Biochemist: What is the target, and where does the binder sit?

Structural biologist: It is a bacterial HPr domain-containing protein. The site is a mostly helical surface with both hydrophobic and polar side chains.

Biochemist: The target sequence is: MKTLVIKLDTINDVKNFVNIVSKYDFDMDLMSGRYAVDAKSIMGIFSLDLAKPIKMEIYSDDCPDLMSEIQPFVSEA

The starting design, a 78-residue minibinder, is: SLLNYSKKELLDIVKKGEVKEFAGYNPSLVKEIALMVGLKKGMLSKSEVKKIFGKRFPEDFNEITDKRLEQFLKEVLQ

Predicted starting complex, target first:
């Protein structure tokens, strides 16, 4: 399992992010406060407070393509 | 525009995961877009969407999510 922090500033960020993560079969969760949602669900993501950094949990230890593609959203919080 | 599709057409898009306006888009994203359009136009209830969406449906889908949905549809459907 890998963890990182992301920031999704715009509606296009959310759209692009979901499109990227939905290509992969392994599970991924986003968390903010007490809420945890499926990273592959745009309706789920919109339930989070997007003004704050979002914790991402990736349930794979070997995902170099995913990590490369999501770099634009990564925040070093 | 997806705003002109009927309820039957939107549900068909949900089933297929593809529509000409979003050719090449991930099927999961296309399905959610079609569900969001149906919700916004009053053609689908939150209960119907929850049944289709299953475990991916957020527990706190509410007025805040409705406002974000409206903004999302405005930007995507331009």

What kind of evidence do we have?

Structural biologist: Every structure is modelled, and every verdict on binding is a prediction from that model, not a measurement.

Biochemist: The first round is p.Met36His, in the binder's second helix. What happens?

Structural biologist: Predicted affinity is lower. The methionine lies against target Ile42 and Met43, a greasy pair that probably suits a polar ring less well. The variant has no reliable pose.

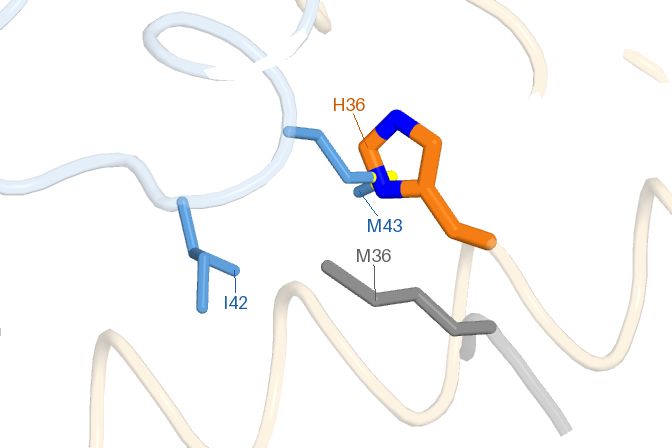
Swap p.Met36His overlaid on the earlier pose, with the old side chain gray, the new one orange, and target Ile42 and Met43 blue. These views use one predicted model apiece and draw its polar contacts as dashes; the description keeps to bonds found in a majority of the models.

Biochemist: And p.Met36Glu?

Structural biologist: It also underperforms in silico, with its placement uncertain. Both results suggest that this position prefers a nonpolar side chain.

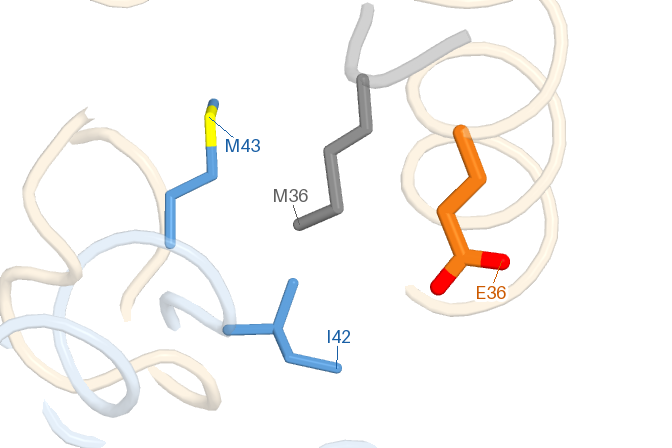
Swap p.Met36Glu on the earlier pose, beside target Ile42 and Met43.

Biochemist: What about p.Arg56Tyr, in a loop, with p.Arg68His, in the fourth helix?

Structural biologist: The pair lowers predicted affinity. Binder Arg56 only grazes target Asp38, whereas binder Arg68 hydrogen-bonds to the backbone of target Phe46 and Leu48. Histidine may be too short for that, but the new pose is unclear and either swap could be responsible.

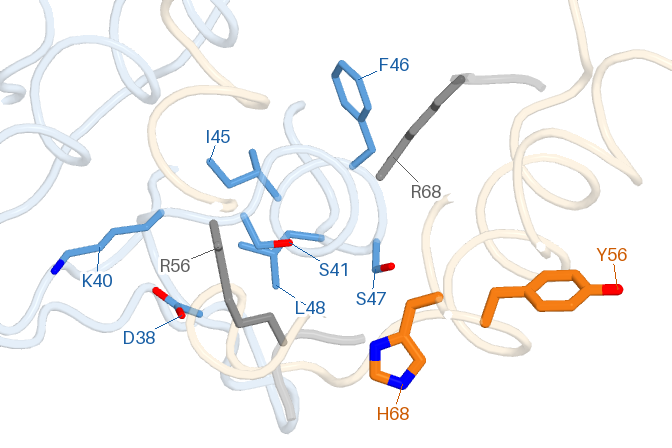
Swaps p.Arg56Tyr and p.Arg68His on the earlier pose, near target Asp38, Phe46 and Leu48.

Biochemist: And p.Arg56Gln with p.Gln71Phe?

Structural biologist: Predicted affinity is lower again. The loop loses a charge near target Asp38, and a bulky ring replaces a fourth-helix glutamine resting on target Ile11. No dependable pose emerges, and the effects cannot be separated.

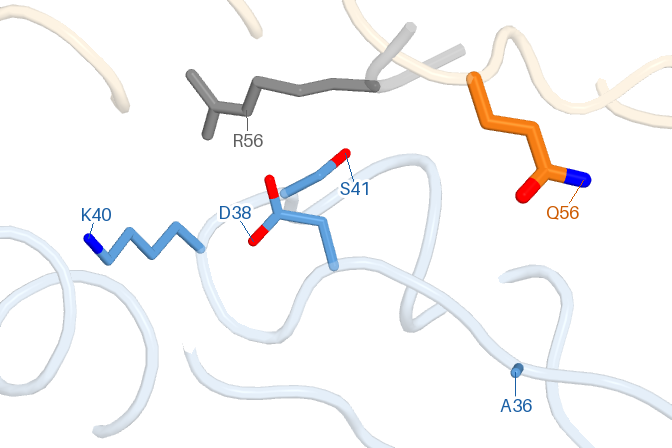
Swap p.Arg56Gln on the earlier pose, near target Asp38 and Lys40.

Biochemist: How does p.Glu32Leu fare, in the second helix?

Structural biologist: It underperforms in silico. The glutamate hydrogen-bonds to target Ser41 and the backbone of Ile42. The new contacts are uncertain, but a leucine side chain can form neither bond, which likely explains the loss.

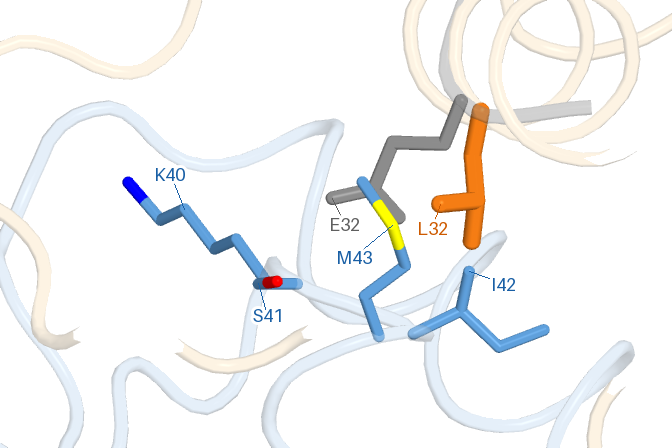
Swap p.Glu32Leu on the earlier pose, beside target Ser41, Ile42 and Met43.

Biochemist: What does p.Arg56Tyr do alone?

Structural biologist: It lowers predicted affinity and leaves the pose unresolved. Arginine's faint contact with target Asp38 hardly explains that, though attraction between their charges may matter.

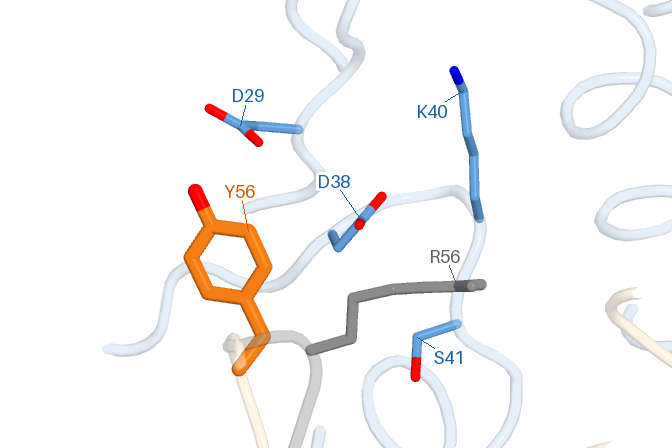
Swap p.Arg56Tyr on the earlier pose, near target Asp38 and Lys40.

Biochemist: And p.Pro58Phe, in the same loop?

Structural biologist: That underperforms in silico. Proline nestles against target Met43 and Ser47. Phenylalanine may crowd them or loosen the loop, but the model cannot place the variant reliably.

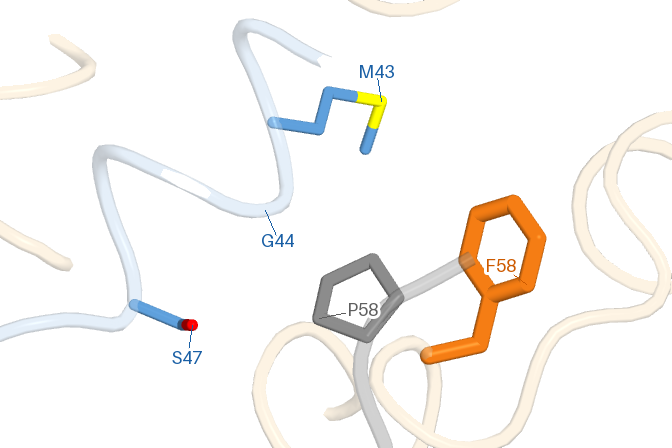
Swap p.Pro58Phe with target Met43, Gly44 and Ser47.

Biochemist: What about p.Phe72Leu, in the fourth helix?

Structural biologist: Predicted affinity is lower. The ring spans target Ile11, Ile42 and Phe46. Leucine presumably covers less of that hydrophobic patch, although its pose is doubtful.

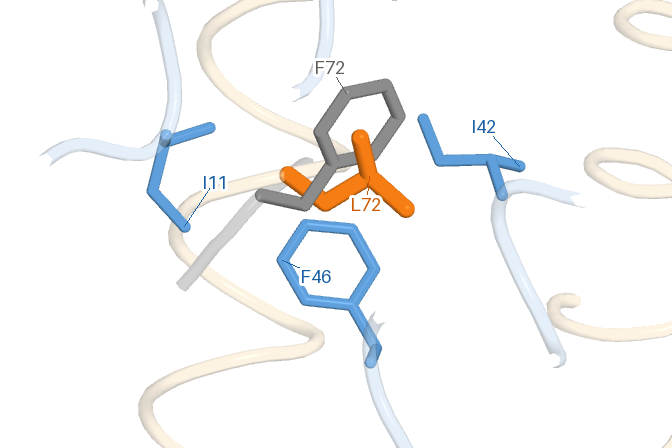
Swap p.Phe72Leu with target Ile11, Ile42 and Phe46.

Biochemist: And p.Ser28Asn, in the second helix?

Structural biologist: It outperforms the start in silico and becomes the current lead. Serine only brushes target Lys40, while the longer asparagine hydrogen-bonds to its backbone. That apparently outweighs a hydrogen bond lost between binder Asp60 and target Tyr35.

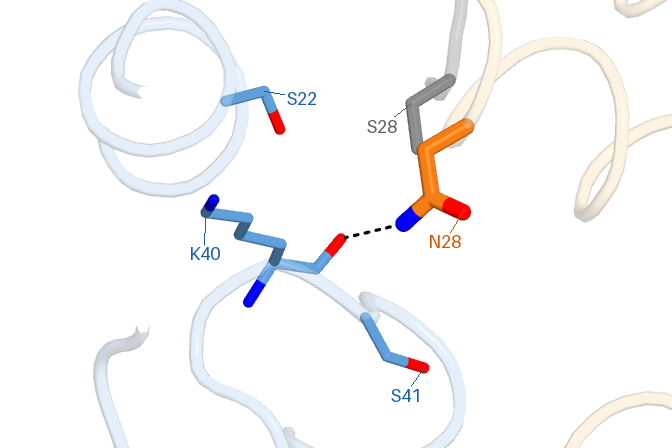
Swap p.Ser28Asn with target Ser22, Lys40 and Ser41.

Biochemist: On that background, what does p.Arg68Leu do?

Structural biologist: Predicted affinity is far lower, with no trustworthy pose. Arginine lies against target Phe46 and Leu50 and bonds to the backbone of Phe46 and Leu48. Leucine offers only hydrocarbon, so the missing bonds are the likely cost.

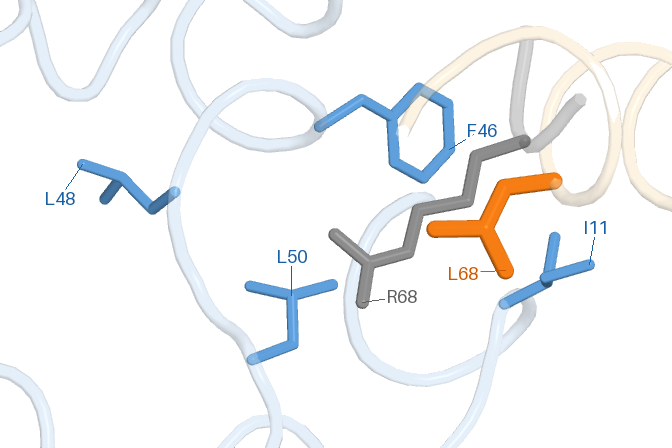
Swap p.Arg68Leu with target Phe46, Leu48 and Leu50.

Biochemist: This round pairs p.Asn26Ala, in a loop, with p.Leu69Ile, in the fourth helix. How does it go?

Structural biologist: Predicted affinity is far higher, and both swaps join the current lead. Asparagine skims target Asn19 and Ser22, whereas alanine's backbone hydrogen-bonds to Asn19. Leucine touches target Met43 and Phe46, and isoleucine here keeps only Phe46.

Elsewhere, binder Tyr25 meets target Lys15, binder Leu29 meets target Val18, and binder Asn28 hydrogen-bonds to target Ser22. The smaller alanine may let the loop settle closer, but neither swap is tested alone.

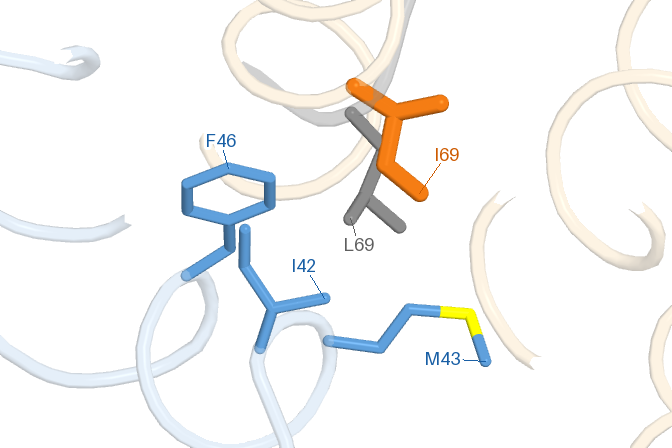
Swap p.Leu69Ile with target Ile42, Met43 and Phe46.

Biochemist: What about p.Phe53Ser, in the third helix?

Structural biologist: Predicted affinity is about unchanged, so the current lead stays. The ring leans on target Ser41 and serine makes no lasting contact, suggesting that the ring adds little.

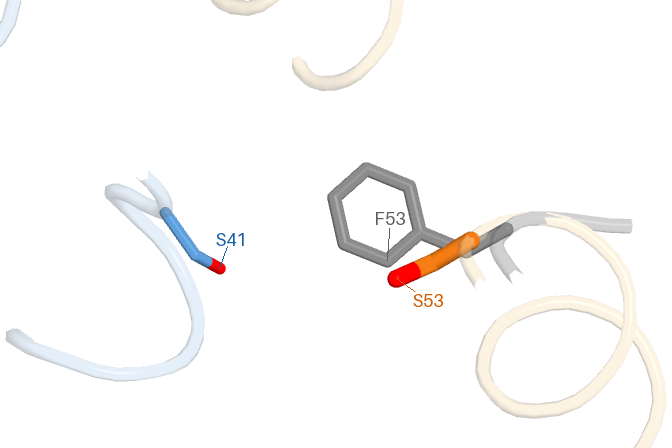
Swap p.Phe53Ser with target Ser41.

Biochemist: And p.Phe72Ile?

Structural biologist: It underperforms badly in silico. Phenylalanine now reaches target Ile11, Lys15, Ile42 and Phe46, while isoleucine retains only Phe46. Binder Thr65 also loses its contacts. As with leucine, a smaller aliphatic side chain seems unable to replace the broad ring.

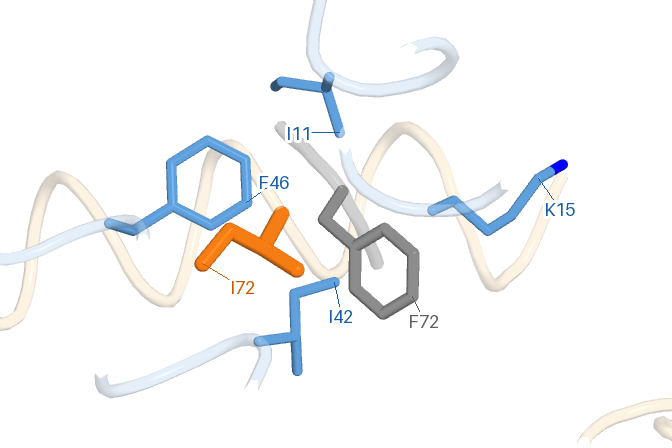
Swap p.Phe72Ile with target Ile11, Lys15, Ile42 and Phe46.

Biochemist: How about p.Leu35Gly, in the second helix, with p.Gln71Tyr?

Structural biologist: Together they give much lower predicted affinity. Glycine nearly loses leucine's contact with target Met43, and tyrosine fails to keep glutamine's with target Ile11. Glycine may also weaken the helix, but the blame cannot be divided.

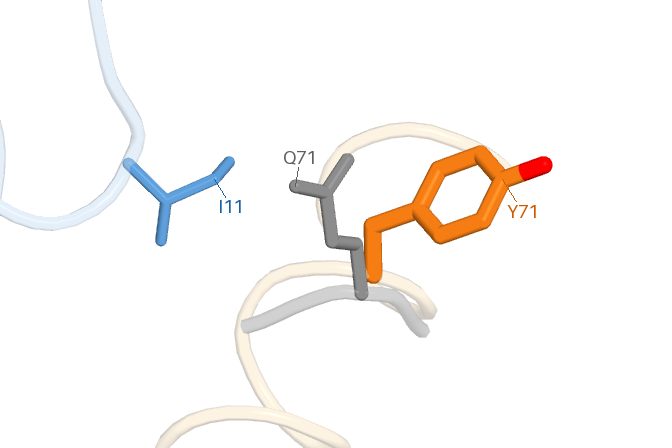
Swap p.Gln71Tyr with target Ile11.

Biochemist: And p.Glu32Thr with p.Glu75Ile?

Structural biologist: Predicted affinity is far lower, and the pose is uncertain. In the current lead, binder Glu32 bonds to target Ser41 and the backbone of Ile42 and Met43, which threonine is probably too short to match. Binder Glu75, in the fourth helix, only grazes target Ile11 and Asn12, though its swap could contribute.

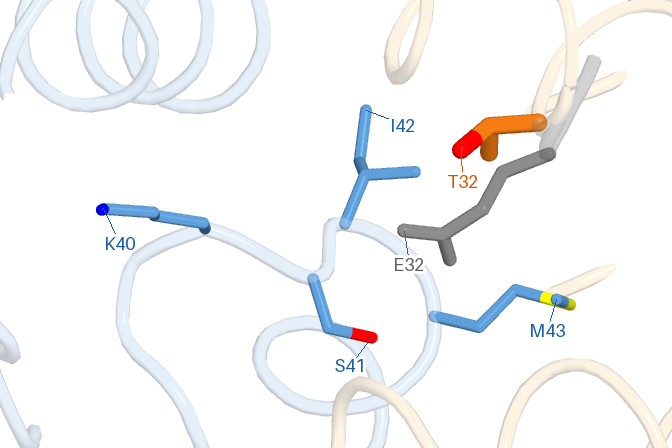
Swap p.Glu32Thr on the earlier pose, beside target Ser41, Ile42 and Met43.

Biochemist: What does p.Phe53Met do?

Structural biologist: It outperforms the current lead in silico and is carried forward. Where the ring meets polar target Ser41, flexible methionine reaches target Met43, plausibly a better hydrophobic match. Binder Pro58 gains contact with that residue as binder Phe57 loses it, and binder Asp60 and Glu75 settle against target Tyr35 and Ile11, respectively.

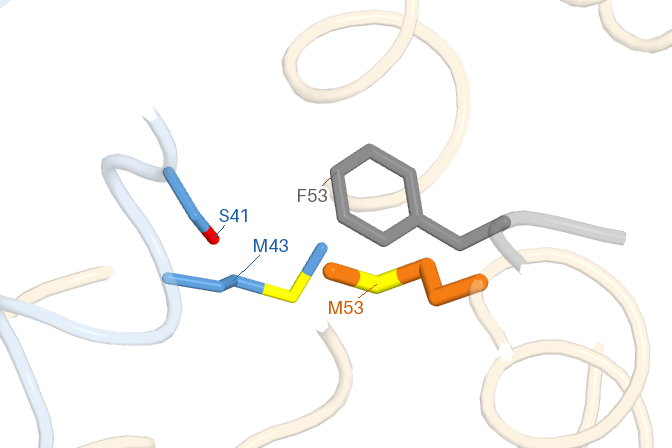
Swap p.Phe53Met with target Ser41 and Met43.

Biochemist: And p.Arg68Val with p.Glu75Phe?

Structural biologist: That round underperforms by a wide margin in silico. Valine scarcely reaches target Phe46 and lacks arginine's bonds to the target backbone. Phenylalanine extends glutamate's contact with target Ile11 to Asn12 and Lys15, but the added packing apparently cannot compensate.

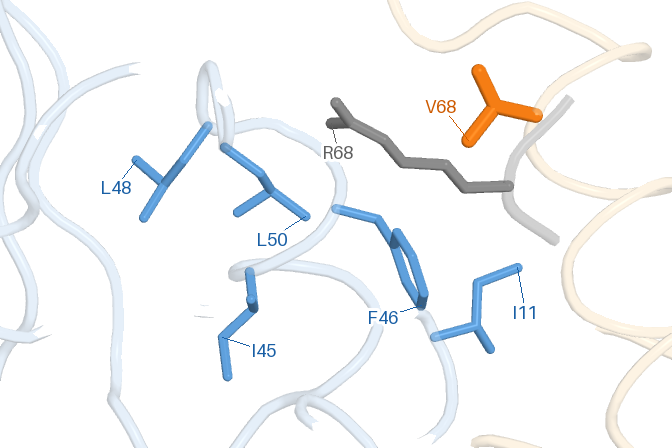
Swap p.Arg68Val with target Ile11, Phe46, Leu48 and Leu50.

Biochemist: What about p.Ala26Gly with p.Arg68Ala?

Structural biologist: Predicted affinity is much lower. Glycine loses the backbone bond to target Asn19, perhaps through added flexibility. The new alanine still touches target Phe46 but makes neither of arginine's hydrogen bonds. Either loss could matter.

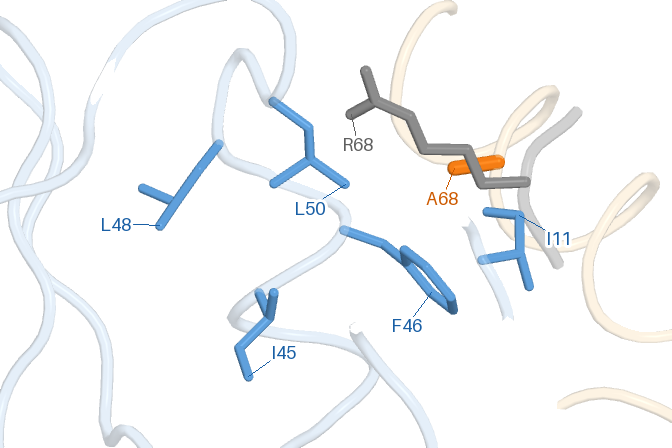
Swap p.Arg68Ala with target Ile11, Phe46, Leu48 and Leu50.

Biochemist: And p.Leu29Trp with p.Glu32Phe, both in the second helix?

Structural biologist: They underperform heavily in silico, with no credible pose. Leucine fits against target Val18 and Ile42, where tryptophan may be too large, and phenylalanine cannot supply glutamate's hydrogen bonds around target Ser41.

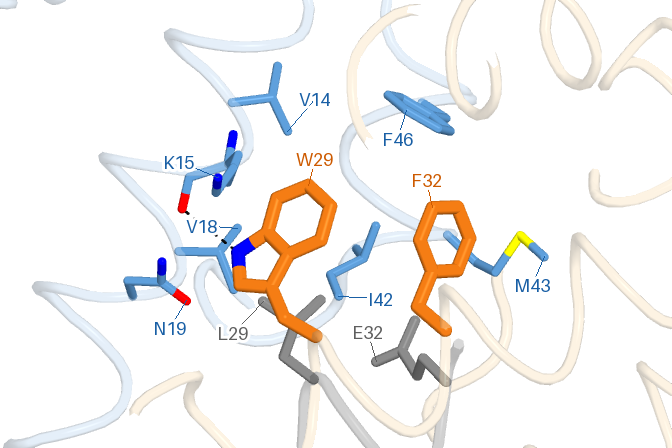
Swaps p.Leu29Trp and p.Glu32Phe with target Val18, Ile42 and Met43.

Biochemist: Which design comes out best overall?

Structural biologist: The one carrying p.Asn26Ala, p.Ser28Asn, p.Phe53Met and p.Leu69Ile. Its predicted affinity is far higher than the start's, and its interface is modelled with confidence.

Its sequence is: SLLNYSKKELLDIVKKGEVKEFAGYAPNLVKEIALMVGLKKGMLSKSEVKKIMGKRFPEDFNEITDKRIEQFLKEVLQ

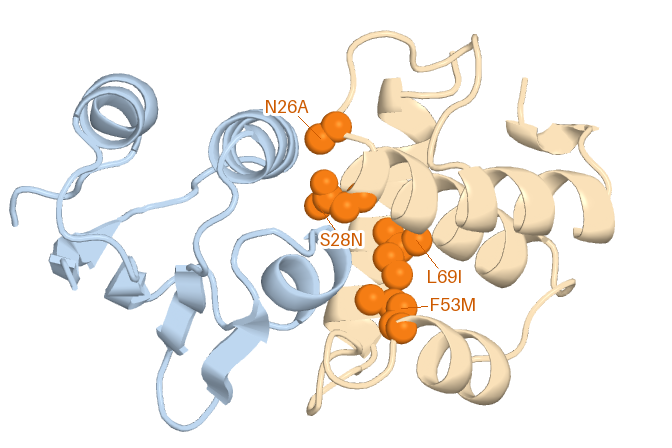
The whole final complex, target pale blue and binder pale orange, with side chains that differ from the start as orange spheres.

Biochemist: So what does this target want from a binder?

Structural biologist: The predictions favor hydrophobic cover for target Ile11, Ile42, Met43 and Phe46. On the binder, that means a broad ring at Phe72, flexible nonpolar chains at Met36 and Met53, and compact Pro58, supported by Leu29, Leu35 and Ile69.

They also favor hydrogen bonds to the target's backbone, made by binder Asn28, Glu32 and Arg68. Binder Arg56 is worth keeping, and forms a salt bridge with target Asp38 in the final model. A small alanine at binder position 26 is favored, at least alongside Ile69.

The predictions argue against polar residues at binder position 36, smaller aliphatic ones at 72, aromatic ones at 56 or 58, and any trade of the hydrogen bonds at 32 or 68 for hydrophobic packing alone.